Designing a minibinder against ubiquitin-related modifier 1

A binding site that mixes hydrophobic and acidic side chains poses a double problem: the binder must cover the nonpolar surface without stripping water from charged groups that it cannot compensate. Ubiquitin-related modifier 1 from Schizosaccharomyces presents such a site, with leucine, isoleucine and valine on its strands and several carboxylates nearby.

The target sequence is: MAIKVELLGGLDLLFNKQKALSLSLSNLGSTKLGSLIDYMAQIIEKPSQKDLFILNGTVRPGIIVLVNDQDWELLEKEEYNLEEGDEVVFVSTLHGG

The starting design, a helical minibinder of 72 residues, is: MTIPELRREIAAGLDWLAREIDPRNLDMLRERQSIKNHFDGAAGLPADEAHIVLRGLHGRVQDLERRVRAAQ

In silico complex, binder last:
Amino acid sequence: MAIKVELLGGLDLLFNKQKALSLSLSNLGSTKLGSLIDYMAQIIEKPSQKDLFILNGTVRPGIIVLVNDQDWELLEKEEYNLEEGDEVVFVSTLHGG
Amino acid sequence: MTIPELRREIAAGLDWLAREIDPRNLDMLRERQSIKNHFDGAAGLPADEAHIVLRGLHGRVQDLERRVRAAQ
């Protein structure tokens, strides 16, 4: 199962300047969006920068999470079950709030 | 919708929510504040990224407005 991930607002810098990732959840054993987020935090290029993405067990405040153009707050957040072809967008709004 | 139209509708929705949310409903007040914070934070984004964010925030405002009306 392949999930498309887009990294906006400068977040690509945490992931080796990749603005898009294609990730398989079969290696994680879970379809939960929270599992995808945890995996992404583990592959951050510089481990010292993990708190720019995850803080206090969830995405850092100021990062907006969209699934197929819909804010994850409307979709059960970390408990959302990803489906094949889903597009997940992370946008940092840190430079103005 | 265009970026200016999205900004106007989100701002108007946030103002309506500030007036209409029961001040004892802390969950809804917190939710409005989260939307407001992200809306303000989107000001520095490039136009294509801002458009994506504002469409999402517009949906959140509309959803919260519906829930506030249902609670009245």

In the starting complex, the binder's His38 (helix 2), Leu45 (the following loop) and Val53 (helix 3) together cover target Ile64 and Val91. Also on helix 3, Glu49 meets target Leu8 and Gly9, Arg55 and Arg60 form salt bridges with target Asp69 and Asp71 respectively, and Asp63 rests on target Leu74. All structures and binding changes here are computed, not measured, and reflect a model's assessment of each interface. Every replacement is made in the binder, and each variant is compared with the parent sequence, meaning the best design up to that point.

(1) The outcome of His38 to Tyr, Gly41 to His and Leu45 to Trp is a predicted loss of binding. In the parent, these positions lie against target Ile64, near Thr93 and against Val91, respectively. All three side chains grow, so crowding is plausible, but the variant cannot be placed reliably on the target and no single replacement can be blamed. The parent sequence is kept.

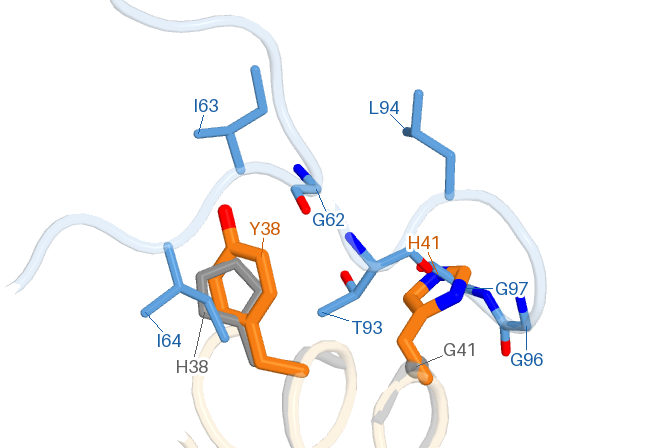
His38 to Tyr and Gly41 to His, overlaid on the parent's pose near target Ile64, Thr93 and Leu94, with old side chains gray, new ones orange and target residues blue. Throughout, dashed lines are the polar contacts of just the one model drawn; some don't hold up in repeat predictions, and the text doesn't count them.

(2) All told, the variant with His38 to Asn, Ile52 to Leu and Gln62 to Leu is predicted to bind more weakly, and it is set aside. In the parent, Ile52 only grazes target Leu8 and Leu66, and Gln62 has no lasting partner. Removing the histidine ring from target Ile64 is therefore the likeliest cause, although the new complex is too uncertain to confirm this.

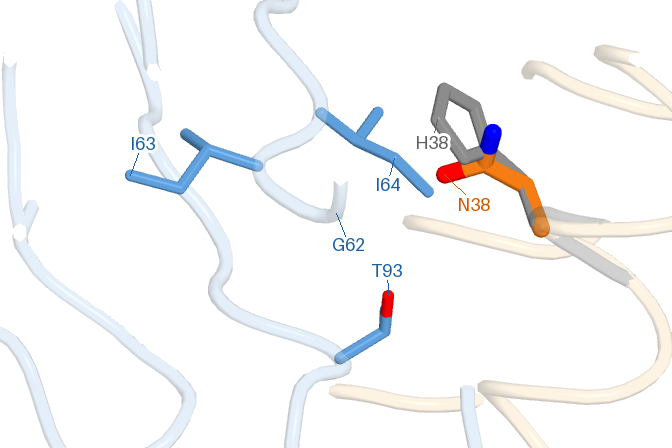
His38 to Asn, overlaid on the parent's pose beside target Gly62, Ile63, Ile64 and Thr93.

(3) Consider Leu57 to Phe. Relative to the parent sequence, predicted affinity is essentially neither raised nor lowered. The leucine on helix 3 has no steady partner, whereas the aromatic ring reaches target Ile64. Binder Gly41 also gains a backbone hydrogen bond with target Leu94, and Arg60 meets target Leu74. These additions bring no evident benefit, and Leu57 stays.

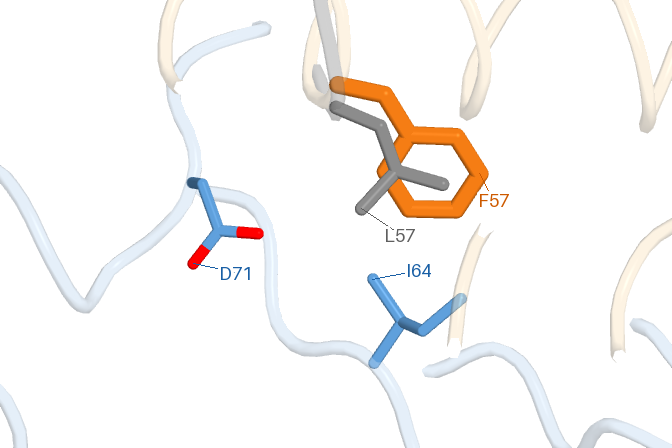
Leu57 to Phe, with target Ile64 and Asp71.

(4) The outcome of His38 to Lys, Val53 to Leu and Asp63 to Thr is a loss of modelled binding, so none is retained. His38 and Val53 both lie on target Ile64 in the parent, while Asp63 lies on target Leu74. A flexible cation and a longer aliphatic chain may fit the hydrophobic patch less well, but no dependable arrangement emerges to test that reading.

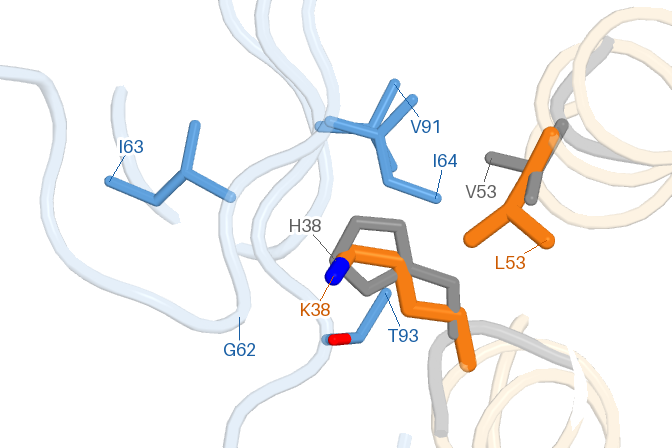
His38 to Lys and Val53 to Leu, with target Ile64, Val91 and Thr93.

(5) Taken together, Gly41 to His and Ala42 to His leave predicted binding about the same, and the parent sequence stands. Both original residues on helix 2 just brush target Thr93. His41 now rests against target Thr93 and Leu94, His42 finds no steady partner, and binder His38 and Val53 also engage that threonine. Since histidine is tolerated at position 41 here, the loss in variant 1 more probably involves Tyr38 or Trp45.

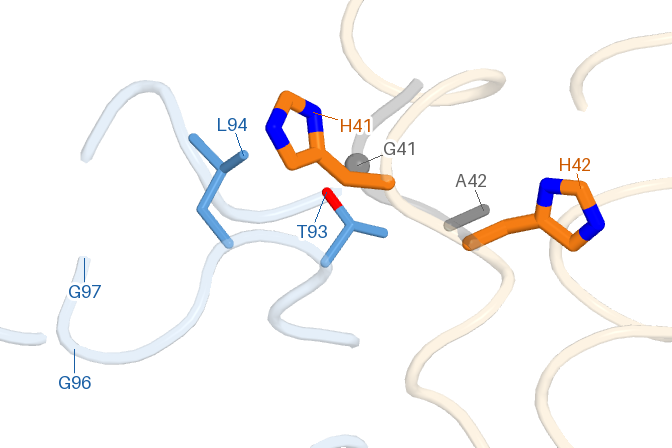
Gly41 to His and Ala42 to His, with target Thr93, Leu94, Gly96 and Gly97.

(6) Consider Gly44 to Thr and Ile52 to Arg. Predicted affinity is greatly raised, and this variant becomes the parent sequence. Where Ile52 on helix 3 scarcely reaches target Leu8 and Leu66, Arg52 forms salt bridges with target Glu6 and Asp69. On helix 2, Thr44 adds a contact with target Leu94, and His38 gains a hydrogen bond to the backbone of target Pro61. Arginine's length and broad guanidinium group suit it to spanning carboxylates, which plausibly contributes, although the two replacements are not tested separately.

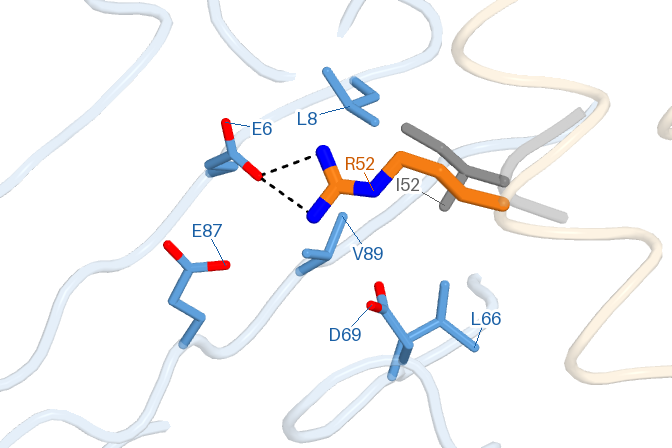
Ile52 to Arg, with target Glu6, Leu8, Leu66, Asp69, Glu87 and Val89.

(7) The outcome of His38 to Glu, Glu49 to Lys and Gly56 to Leu is a large predicted loss of binding. In the parent, His38 and Glu49 each combine packing with a hydrogen bond to the target backbone, and Gly56 sits close to target Leu66, Asp69 and Asp71. Altered charge or added bulk could each be responsible, and the model settles on no clear binding mode. The variant is discarded.

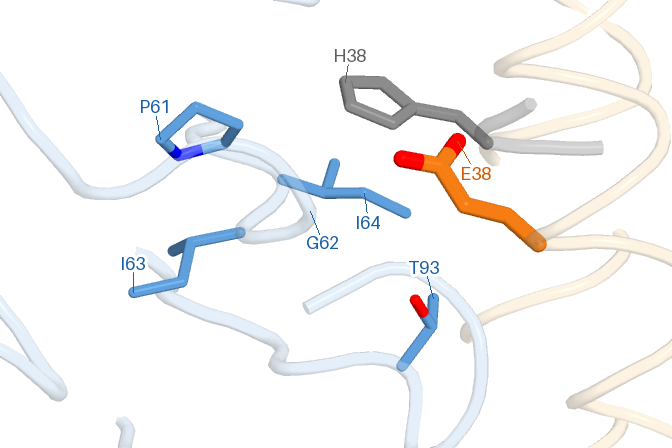
His38 to Glu, with target Pro61, Gly62, Ile63, Ile64 and Thr93.

(8) All told, the Arg55 to Tyr variant is expected to bind far more weakly, and arginine is retained. In the current parent, Arg55 on helix 3 makes only glancing contact with target Asp69, so contacts alone do not explain the size of the loss. The tyrosine variant has no trustworthy placement. Positive charge near this acidic region may matter even without a steady salt bridge.

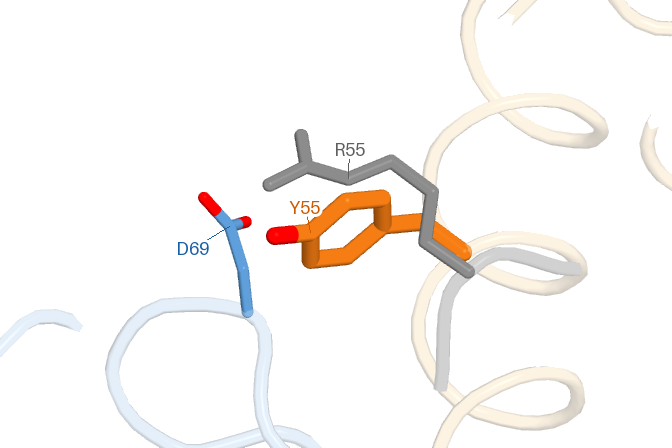
Arg55 to Tyr, with target Asp69.

(9) Consider Leu45 to Tyr. Relative to the parent sequence, computed affinity is sharply lowered. The loop leucine lies against target Val91, a match of two aliphatic side chains, whereas the variant has no well-defined complex. A larger, rigid ring ending in a hydroxyl probably suits this spot poorly, a reading consistent with the loss when Trp45 appears in variant 1. Leu45 is kept.

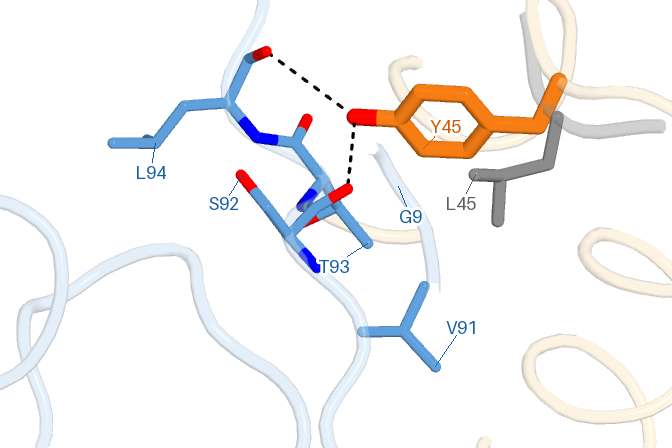
Leu45 to Tyr, with target Gly9, Val91, Ser92, Thr93 and Leu94.

(10) The outcome of Gly41 to Ser, Ala42 to Thr and Arg60 to Glu is a severe loss of predicted binding, and the parent is unchanged. The first two positions only skim the target around Thr93, but Arg60 lies along target Asp71 and Glu73 and pairs with the aspartate. A glutamate there would presumably be repelled, though the variant's geometry is unresolved and the other replacements may contribute.

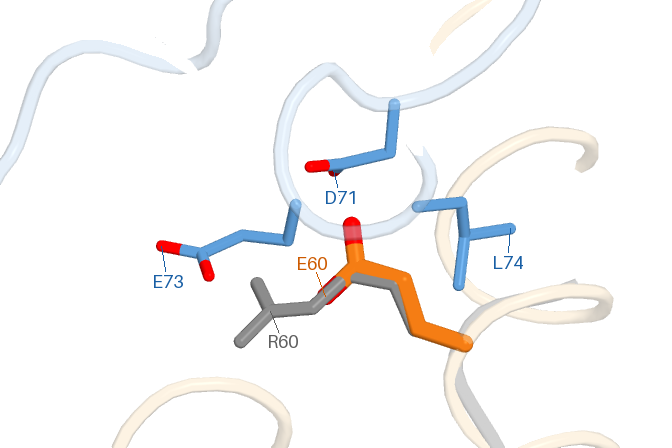
Arg60 to Glu, overlaid on the parent's pose beside target Asp71, Glu73 and Leu74.

(11) Overall, the variant with Val53 to Leu, Arg55 to Asn and Gly56 to His is modelled as binding much more weakly and is dropped. It enlarges the valine that covers target Ile64 and Val91, removes a positive charge near target Asp69, and adds a ring where helix 3 passes target Leu66. The first two changes echo variants 4 and 8, but the effects cannot be separated, and no reliable new contacts can be read.

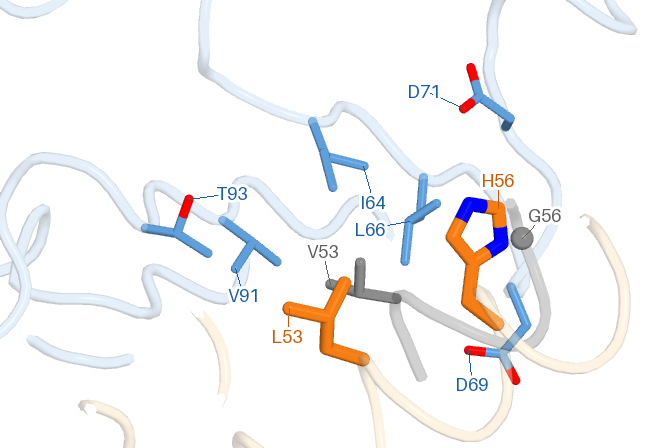
Gly56 to His and Val53 to Leu, with target Ile64, Leu66, Asp69, Asp71 and Val91.

(12) Consider His38 to Val, Val53 to Met and Gly56 to Phe. Predicted affinity falls steeply, and the parent sequence is kept. The binder shifts on the target: Val38 still meets target Ile64 but lacks the hydrogen bond to Pro61, Met53 moves onto target Leu66, and Phe56 lies on target Asp69. Binder Arg30 and Ser34 gain hydrogen bonds to the target's Glu73 backbone and Asp71, while Arg60 loses its hold on both residues. Added bulk on helix 3 may force this unfavorable exchange.

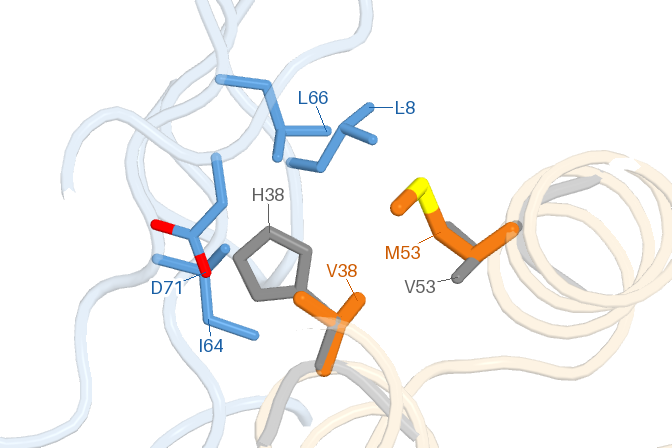
His38 to Val and Val53 to Met, with the parent overlaid on the new pose near target Leu8, Ile64, Leu66 and Asp71.

(13) The outcome of Leu57 to Lys is a large loss of computed binding, so leucine remains. In the parent it hardly reaches target Asp71, whereas lysine forms a salt bridge with that residue and lies against target Ile64. These apparently favorable contacts do not explain the result. One possibility is the cost of partly burying a charge beside a hydrophobic residue, which the tolerated Phe57 of variant 3 would not incur.

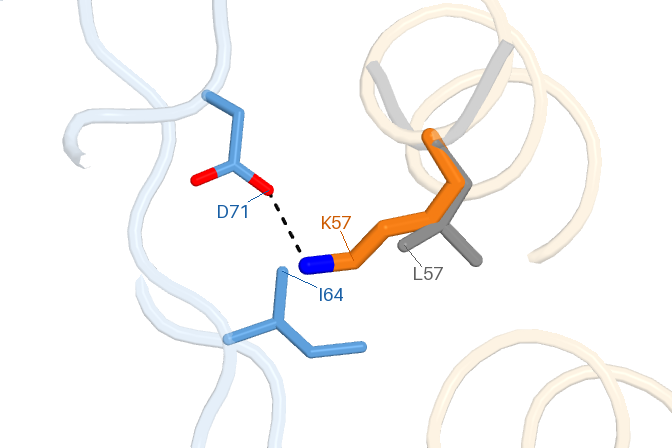
Leu57 to Lys, with target Ile64 and Asp71.

(14) All told, the Gly59 to Ala variant is predicted to bind more strongly, and it becomes the parent sequence. Position 59 makes only marginal contact with target Leu74 before and after, while binder Asn37 gains a contact with target His95. Because alanine favors helical structure more than glycine does, the benefit may come from a steadier helix 3.

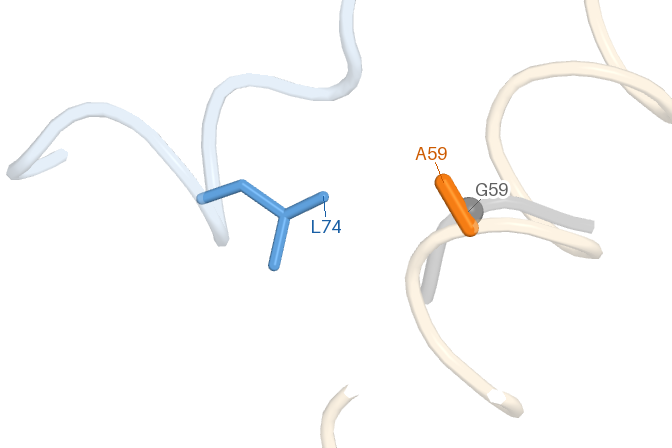
Gly59 to Ala, with target Leu74.

(15) Consider Thr2 to Ser, Ala11 to Ser and Asn37 to Asp. Predicted affinity is raised, and all three pass into the parent sequence. Position 2, in a loop, and position 11, in helix 1, have no persistent target contact in either design. Position 37 on helix 2 exchanges its contact with target His95 for a faint one with Gly97. The contacts offer no explanation for the gain.

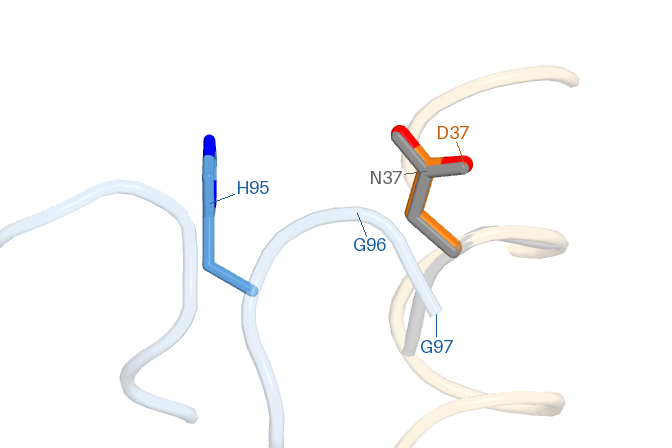
Asn37 to Asp, with target His95, Gly96 and Gly97.

(16) The outcome of Ala18 to Glu is no real change in predicted binding. Neither side chain engages the target from this position on helix 1, so the added charge is probably too remote to matter. The replacement is not adopted.

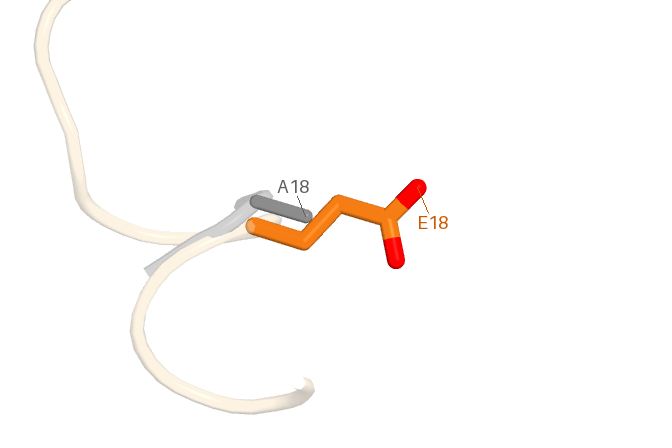
Ala18 to Glu, with no target residue close enough to be drawn.

The best design is variant 15, which carries Ser2, Ser11, Asp37, Thr44, Arg52 and Ala59. Its interface is confidently modelled, and its predicted binding is far better than that of the starting design.

Its sequence is: MSIPELRREISAGLDWLAREIDPRNLDMLRERQSIKDHFDGAATLPADEAHRVLRGLHARVQDLERRVRAAQ

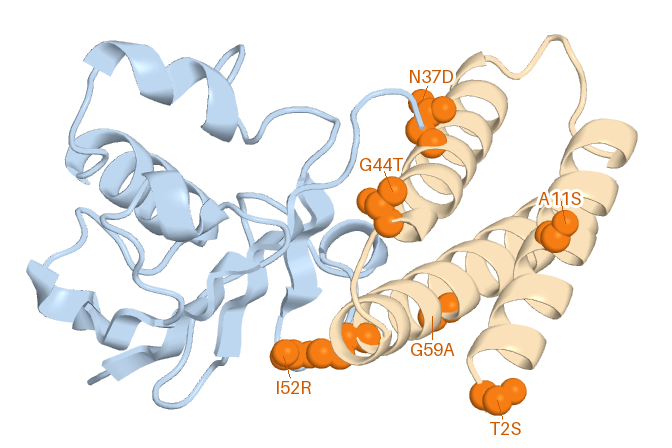
The whole final complex, with the target pale blue, the binder pale orange and side chains that differ from the start as orange spheres.

The predictions favor a binder that covers the target's hydrophobic strands with modestly sized side chains: Leu45 on target Val91, Val53 on target Ile64 and Val91, and His38 on target Ile64 with a hydrogen bond to the Pro61 backbone. Glu49 likewise combines packing on target Leu8 with a hydrogen bond to the Gly9 backbone, and Asp63 rests on target Leu74. The acidic residues are best met by arginines, with Arg52 bridging target Glu6 and Asp69, Arg60 pairing with target Asp71, and Arg55 staying near target Asp69. Alanine is preferred to glycine at binder position 59.

The clearest things to avoid in the binder are tyrosine at 45 or 55 and lysine at 57. Replacing His38, enlarging Val53 or Gly56, and reversing the charge of Glu49 or Arg60 are also disfavored, though only on the evidence of combined replacements. Additional contacts do not by themselves improve predicted binding to this target, which appears to reward compact packing on its strands and positive charge placed at its carboxylates.